The target was a DUF3303 domain-containing protein from a Methanomassiliicoccales archaeon.

Target sequence: MLFVNTWQLNRNLKPSVIGKVAAELIEKEKLPSKGYETLQWLVCPGGFGVSIIEAESEAIVFDVYSVWANAMPGLFESYNVMPAVEASEAISIAMKD

Starting minibinder sequence: SEEELEELRRRMRRYARVLRRLIDRAERVRERPGSEEDEEEAEELEEAIEQLMQIIFPMNMAYASLQAKVEREEEAS

All structures and effects on binding were computed, and none has been tested experimentally.

In the first trial, the prediction flagged binder substitutions Glu27Tyr, Glu50Asp and Tyr63Trp as probably binding far more loosely than the starting design. No reliable pose emerged. Originally, binder Glu27 formed a salt bridge with target Lys20, while Glu50 and Tyr63 rested on target Pro15 and Pro32, respectively. Tyrosine could not supply that charge pairing, but the three effects were inseparable.

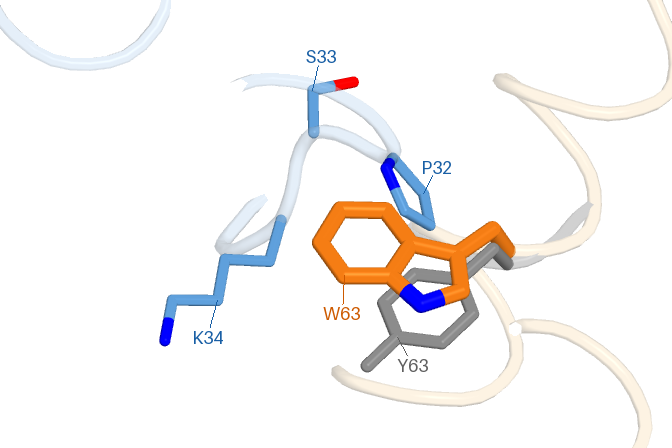
Tyr63Trp is overlaid on the earlier pose near target Pro32, Ser33 and Lys34, with the old side chain gray, the new one orange and target residues blue. Here and below, any dashes link polar atoms that lie close in one sampled model; the description keeps to bonds found in a majority of the models.

Relative to the starting design, Arg9Trp, Glu46Gln and Glu50Asp greatly weakened the predicted association, leaving the pose uncertain. Binder Arg9 had touched target Pro32. Binder Glu46 had lain against target Lys14, Pro15 and Ser16, hydrogen bonding to the serine's backbone and side chain. A carboxylate suits such a site at the start of a helix, and neutral glutamine may have been a poor replacement.

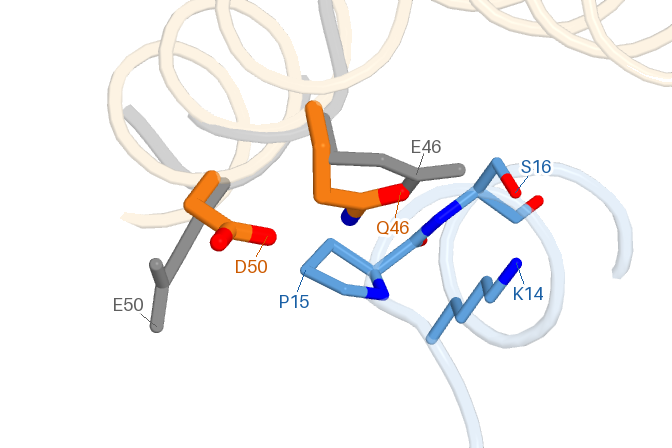
Glu46Gln and Glu50Asp are overlaid on the earlier pose beside target Lys14, Pro15 and Ser16.

In the Met53Leu, Phe57Asp and Ser65Ala variant, predicted recognition of the target was poorer. Binder Leu53 kept contact with target Gly19 and exchanged Ala22 for Ile18. Binder Asp57 lost the phenylalanine's packing against target Trp41 and Trp68, an aromatic surface ill suited to a charge. Binder Ala65 lost the serine's hydrogen bonds to the target backbone at Tyr36 and Thr38.

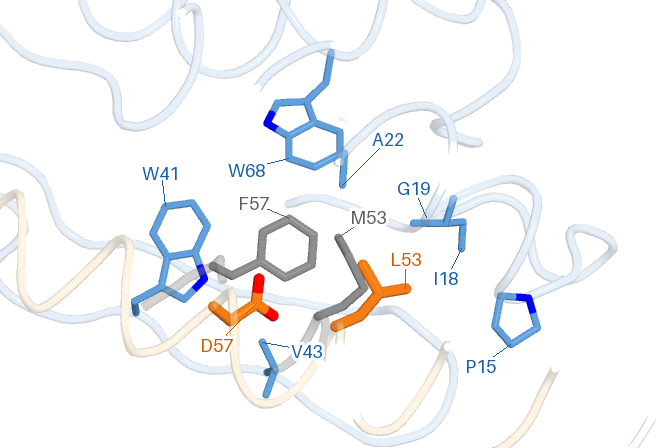
Met53Leu and Phe57Asp are shown with target Ile18, Gly19, Ala22, Trp41 and Trp68.

Ile23Glu, Glu46Phe and Arg72Phe were flagged as probably giving a much looser complex in the model, which found no dependable pose. Binder Ile23 had covered target Ser16, Gly19 and Lys20, where a carboxylate might be costly to bury. The phenylalanines could neither reproduce Glu46's hydrogen bonds nor replace the salt bridge from binder Arg72 to target Glu37.

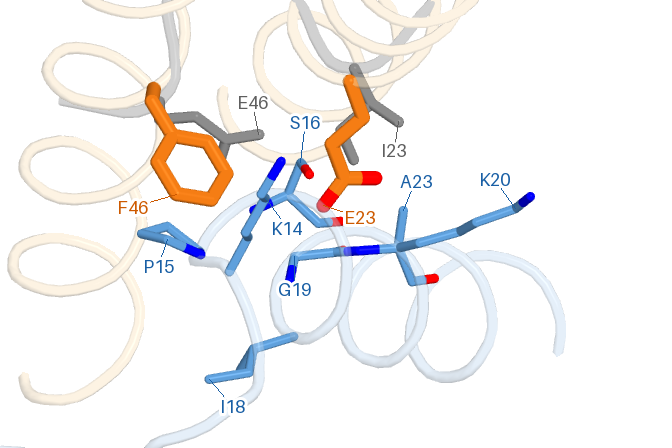
Ile23Glu and Glu46Phe are overlaid on the earlier pose near target Pro15, Ser16, Gly19 and Lys20.

Compared with the starting design, Arg20Phe, Glu50Ile and Pro58Ser sharply weakened the computed association. The binder could not be placed with confidence. The substitutions removed the charge pairing binder Arg20 with target Glu27, and altered the side chains resting on target Pro15 (binder position 50) and Trp41 (position 58).

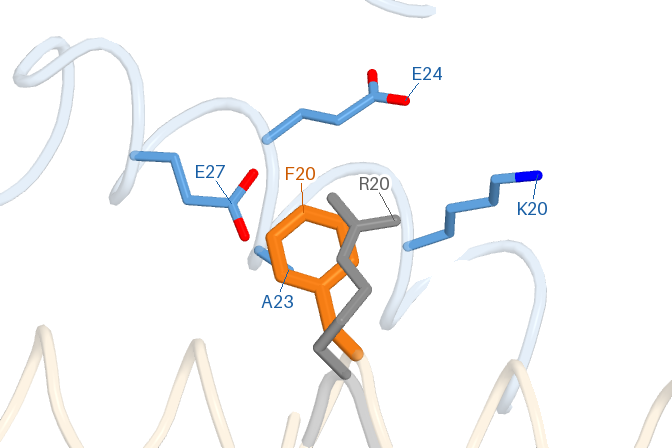
Arg20Phe is overlaid on the earlier pose beside target Ala23, Glu24 and Glu27.

With Arg13Ile, Glu46Trp and Phe57Trp, modeled recognition was much poorer, and the pose was unresolved. Binder Arg13 had only grazed target Ile26. More plausible causes were the loss of Glu46's carboxylate or crowding of target Trp41 and Trp68 by the larger ring at binder position 57.

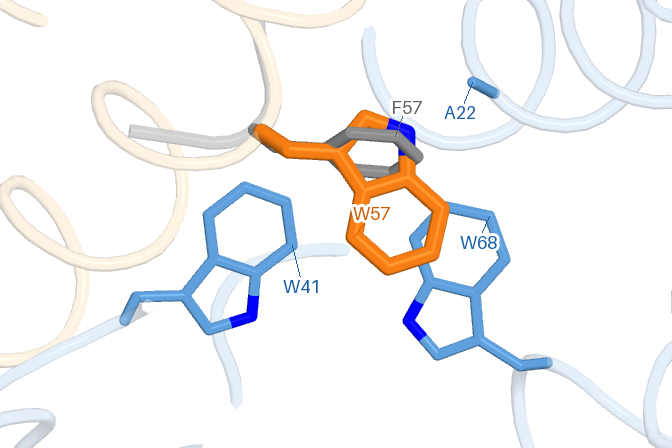
Phe57Trp is shown with target Ala22, Trp41 and Trp68.

The prediction marked Leu8Ile, Met12Ala and Phe57Gly as probably binding more loosely than the starting design. Binder Ile8 barely reached target Pro32, while Ala12 kept Pro32 but lost the methionine's contact with target Ile26. Binder Gly57 only brushed target Trp41, and Ser65 lost its hydrogen bond to target Thr38. Shrinking two hydrophobic side chains together may have removed too much packing.

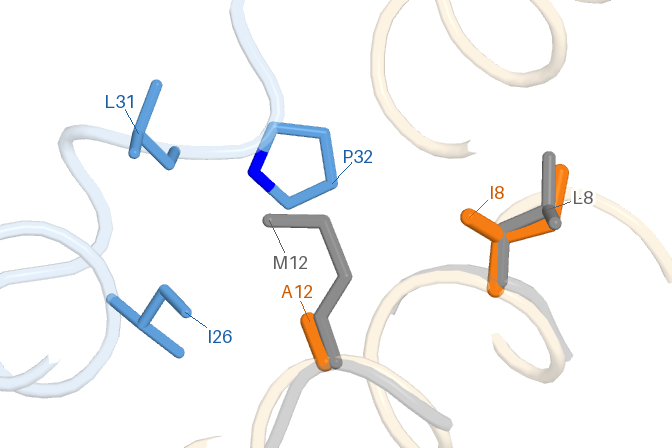
Met12Ala and Leu8Ile are shown with target Ile26, Leu31 and Pro32.

Against the same baseline, Arg20Lys, Arg30Trp and Glu50Ile greatly weakened the predicted association. Binder Lys20 preserved the salt bridge to target Glu27, Trp30 replaced a like-charge approach to target Lys14 with packing, and Ile50 still met target Pro15. Binder Arg72 lost its salt bridge to target Glu37, but the contacts did not readily explain so large a decline.

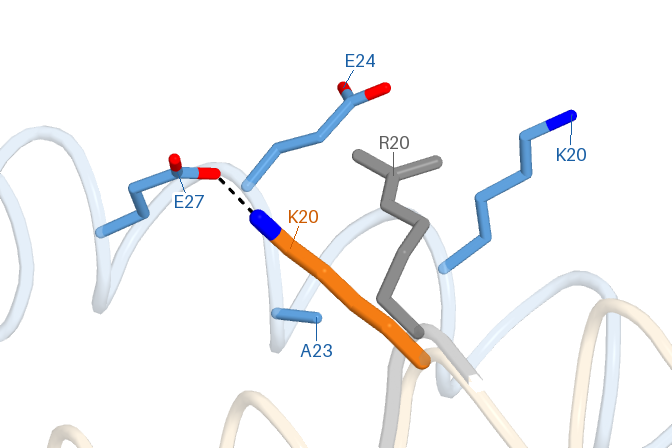
Arg20Lys is shown with target Ala23, Glu24 and Glu27.

In the Glu46His, Ile56Ala and Asn60Asp variant, computed recognition was far poorer, with no trustworthy pose. Binder Ile56 had scarcely touched target Ile26, whereas Asn60 had hydrogen bonded to target Ser33. Aspartate lacks asparagine's side-chain donor, although replacing binder Glu46 offered an equally plausible explanation.

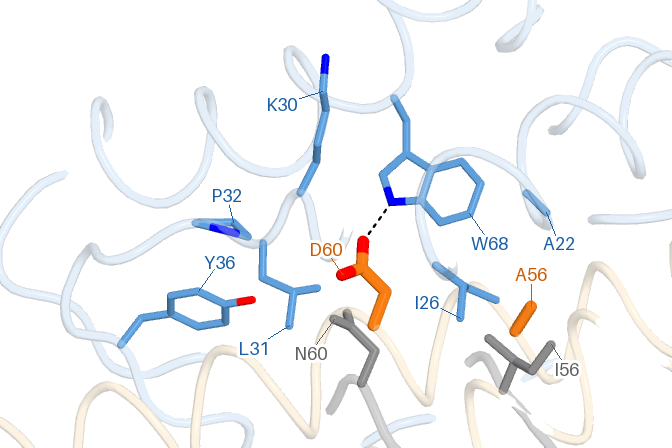
Asn60Asp and Ile56Ala are shown with target Ile26, Leu31, Pro32 and Tyr36.

Arg30Tyr, Met61Ala and Ala64Ser were flagged as probably indistinguishable from the starting design in predicted binding, and were not retained. Binder Tyr30 packed against target Lys14 without the arginine's like charge, and Ser64 added hydrogen bonds to target Tyr36 and Thr38. Binder Ala61 kept target Thr38 and Trp41 but lost Tyr36, so gains and losses may have canceled.

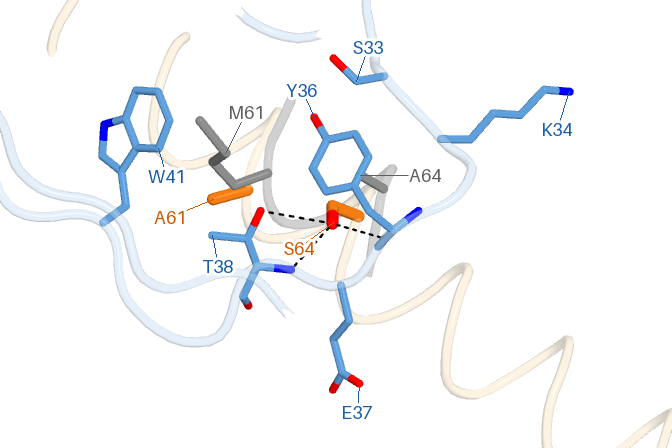
Ala64Ser and Met61Ala are shown with target Tyr36, Thr38 and Trp41.

Relative to the starting design, Leu19Met, Glu46Val and Met61Leu weakened the modeled association severely, and no firm pose remained. Binder Leu19 had lain over target Gly19 and Ala23, and Met61 against target Tyr36, Thr38 and Trp41. Both stayed hydrophobic, making the loss of Glu46's hydrogen bonding the likelier cause.

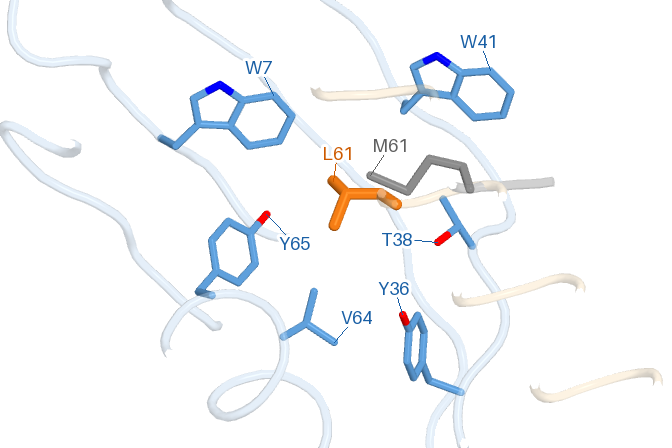
Met61Leu is shown with target Tyr36, Thr38 and Trp41.

In the Gln54Leu, Asn60Gln and Ala64Thr variant, predicted recognition was better, and it became the best design so far. Binder position 54, previously without a stable contact, now set a nonpolar leucine against target Trp41. Binder Gln60 traded hydrogen bonds with target Ser33 for packing against Leu31, while Thr64 added hydrogen bonds to the backbone of target Tyr36. Binder Arg13 also gained a salt bridge to target Glu29. Any of these could have contributed.

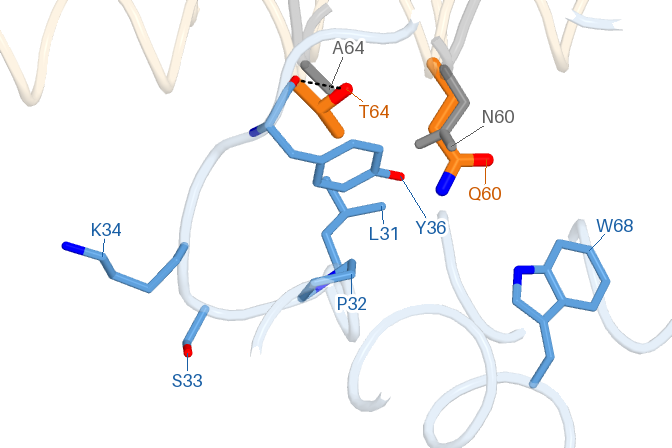
Ala64Thr and Asn60Gln are shown with target Leu31, Ser33 and Tyr36.

The prediction flagged Phe57Gly, Tyr63Phe and Gln67Trp as probably binding more tightly than the best design so far, and all were carried forward. Binder Phe63 shifted from target Leu31 to Pro32, and Trp67 replaced a hydrogen bond to target Ser33 with packing along Ser33 and Lys34. Binder Gly57 gave up nearly all contact with target Ala22, Trp41 and Trp68, and Leu54 also left Trp41. Phe57Gly had earlier appeared in a poorer variant, so its cost may have been offset here by aromatic packing on the target loop.

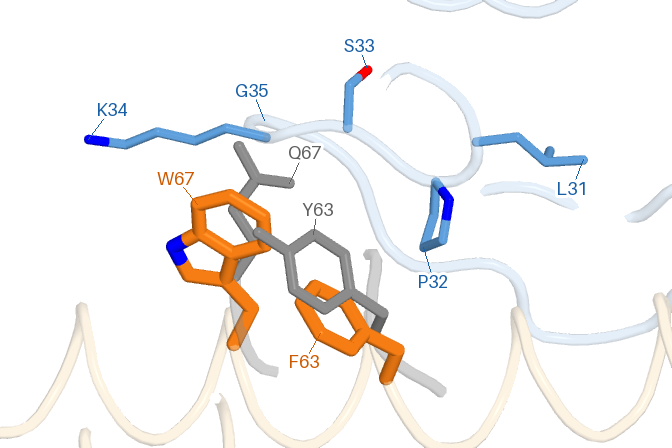
Gln67Trp and Tyr63Phe are shown with target Leu31, Pro32, Ser33 and Lys34.

Relative to the best design so far, Leu52Val, Ile56Val and Ser65Thr weakened the computed association. Binder positions 52 and 56 made little or no target contact with either side chain. Binder Thr65 exchanged a hydrogen bond to target Glu37 for bonds to the backbone at Tyr36 and Thr38. However, binder Met12 and Tyr15 both lost target Ile26, suggesting a cost to the first helix that outweighed these gains.

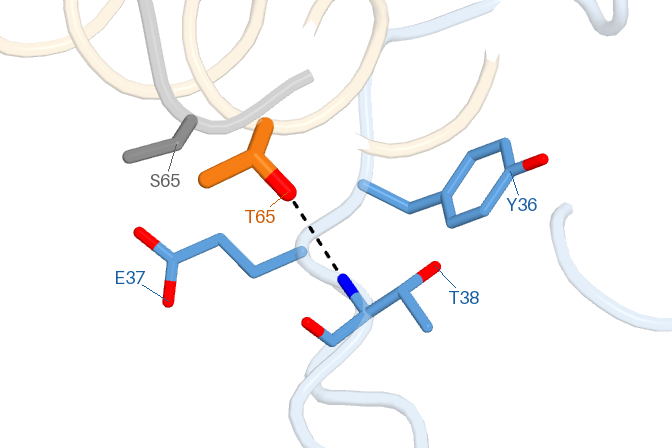
Ser65Thr is shown with target Tyr36, Glu37 and Thr38.

With Arg20Ile, Arg30Ser and Gly57Val, predicted recognition was much poorer than for the best design so far. Binder Ile20 lost both the salt bridge to target Glu27 and packing against Ala23, and the short Ser30 hardly reached target Lys14. Binder Val57 gained packing against target Trp41, which apparently could not compensate for a less engaged first helix.

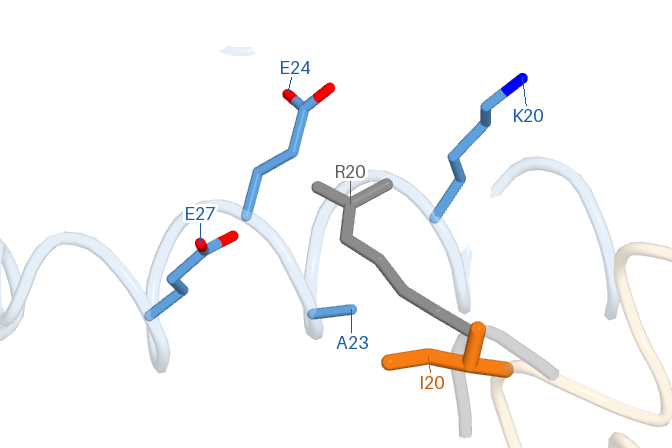
Arg20Ile is shown with target Ala23, Glu24 and Glu27.

Leu19Ser, Ile49His and Gln60Phe were flagged as probably far looser in predicted binding than the best design so far, and yielded no credible pose. Binder Leu19 had covered target Gly19, and Ile49 had covered target Pro15 and Ser16, so polar replacements may have spoiled this packing. A rigid phenylalanine might also have fitted poorly where binder Gln60 lay among target Leu31, Thr38 and Trp41.

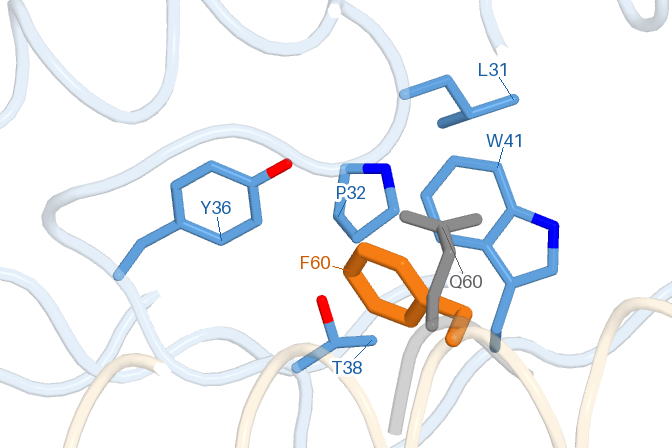
Gln60Phe is overlaid on the earlier pose among target Leu31, Thr38 and Trp41.

Relative to the best design so far, Asp24Ser, Thr64Ser and Glu74Lys strengthened the predicted association and were retained. Binder Ser64 kept the hydrogen bond to target Thr38 and contact with Glu37, but lost Pro32 and Tyr36. Elsewhere, binder Met12 gained target Leu31, Ile56 gained Trp41, and Gln60 bonded to the Ser33 backbone. Binder positions 24 and 74 had no stable target contact before or after, so the gain could have reflected slight repositioning or the more positive overall charge.

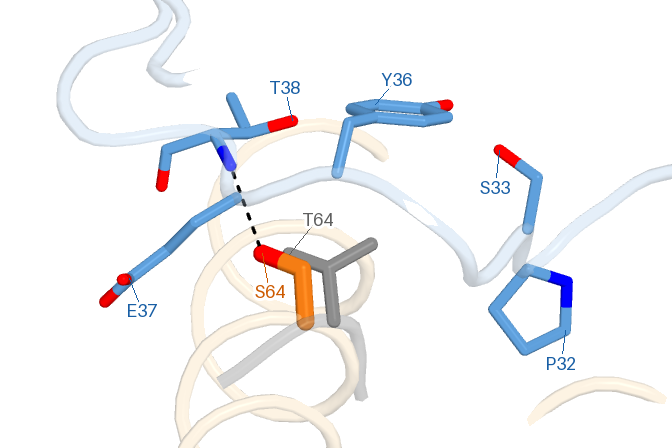
Thr64Ser is shown with target Pro32, Tyr36, Glu37 and Thr38.

This variant was the best overall, with a confidently modeled interface and far stronger predicted binding than the starting design. It carried Asp24Ser, Gln54Leu, Phe57Gly, Asn60Gln, Tyr63Phe, Ala64Ser, Gln67Trp and Glu74Lys.

Final minibinder sequence: SEEELEELRRRMRRYARVLRRLISRAERVRERPGSEEDEEEAEELEEAIEQLMLIIGPMQMAFSSLWAKVEREKEAS

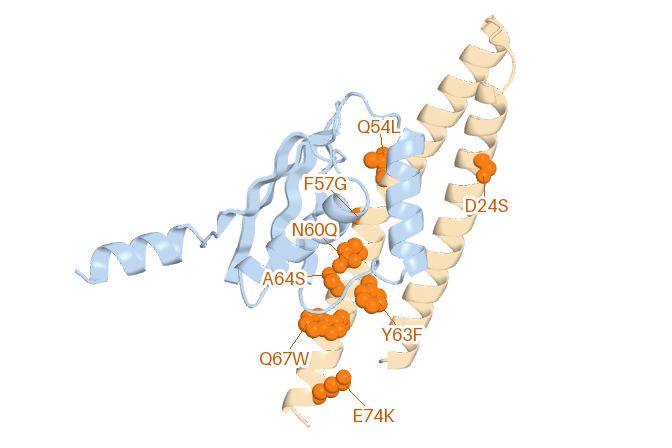
The final complex is shown with the target pale blue, the binder pale orange and side chains differing from the start as orange spheres.

Because substitutions were always grouped, preferences at single positions remained inferences. Along the target helix from Pro15 to Glu27, the predictions favored hydrophobic binder residues at positions 12, 19, 23, 49 and 53, with salt bridges from binder Arg20 to target Glu27 and from binder Glu27 to target Lys20. They most consistently favored keeping binder Glu46 at target Ser16, Glu50 at target Pro15, and Arg20, since every variant replacing any of them fared far worse.

On the target's adjoining loop and strands, the predictions favored aromatic binder residues at 63 and 67 against Pro32 through Tyr36, a hydrogen-bonding glutamine at 60, a small hydroxyl side chain at 64 beside Thr38, and leucine at 54, finally against Val43. Glycine was acceptable at binder position 57 in this setting. Changes to avoid, on this evidence, included polar residues at binder positions 19, 23 and 49, aspartate or tryptophan at 57, and replacements that cost the first helix its packing on target Ile26.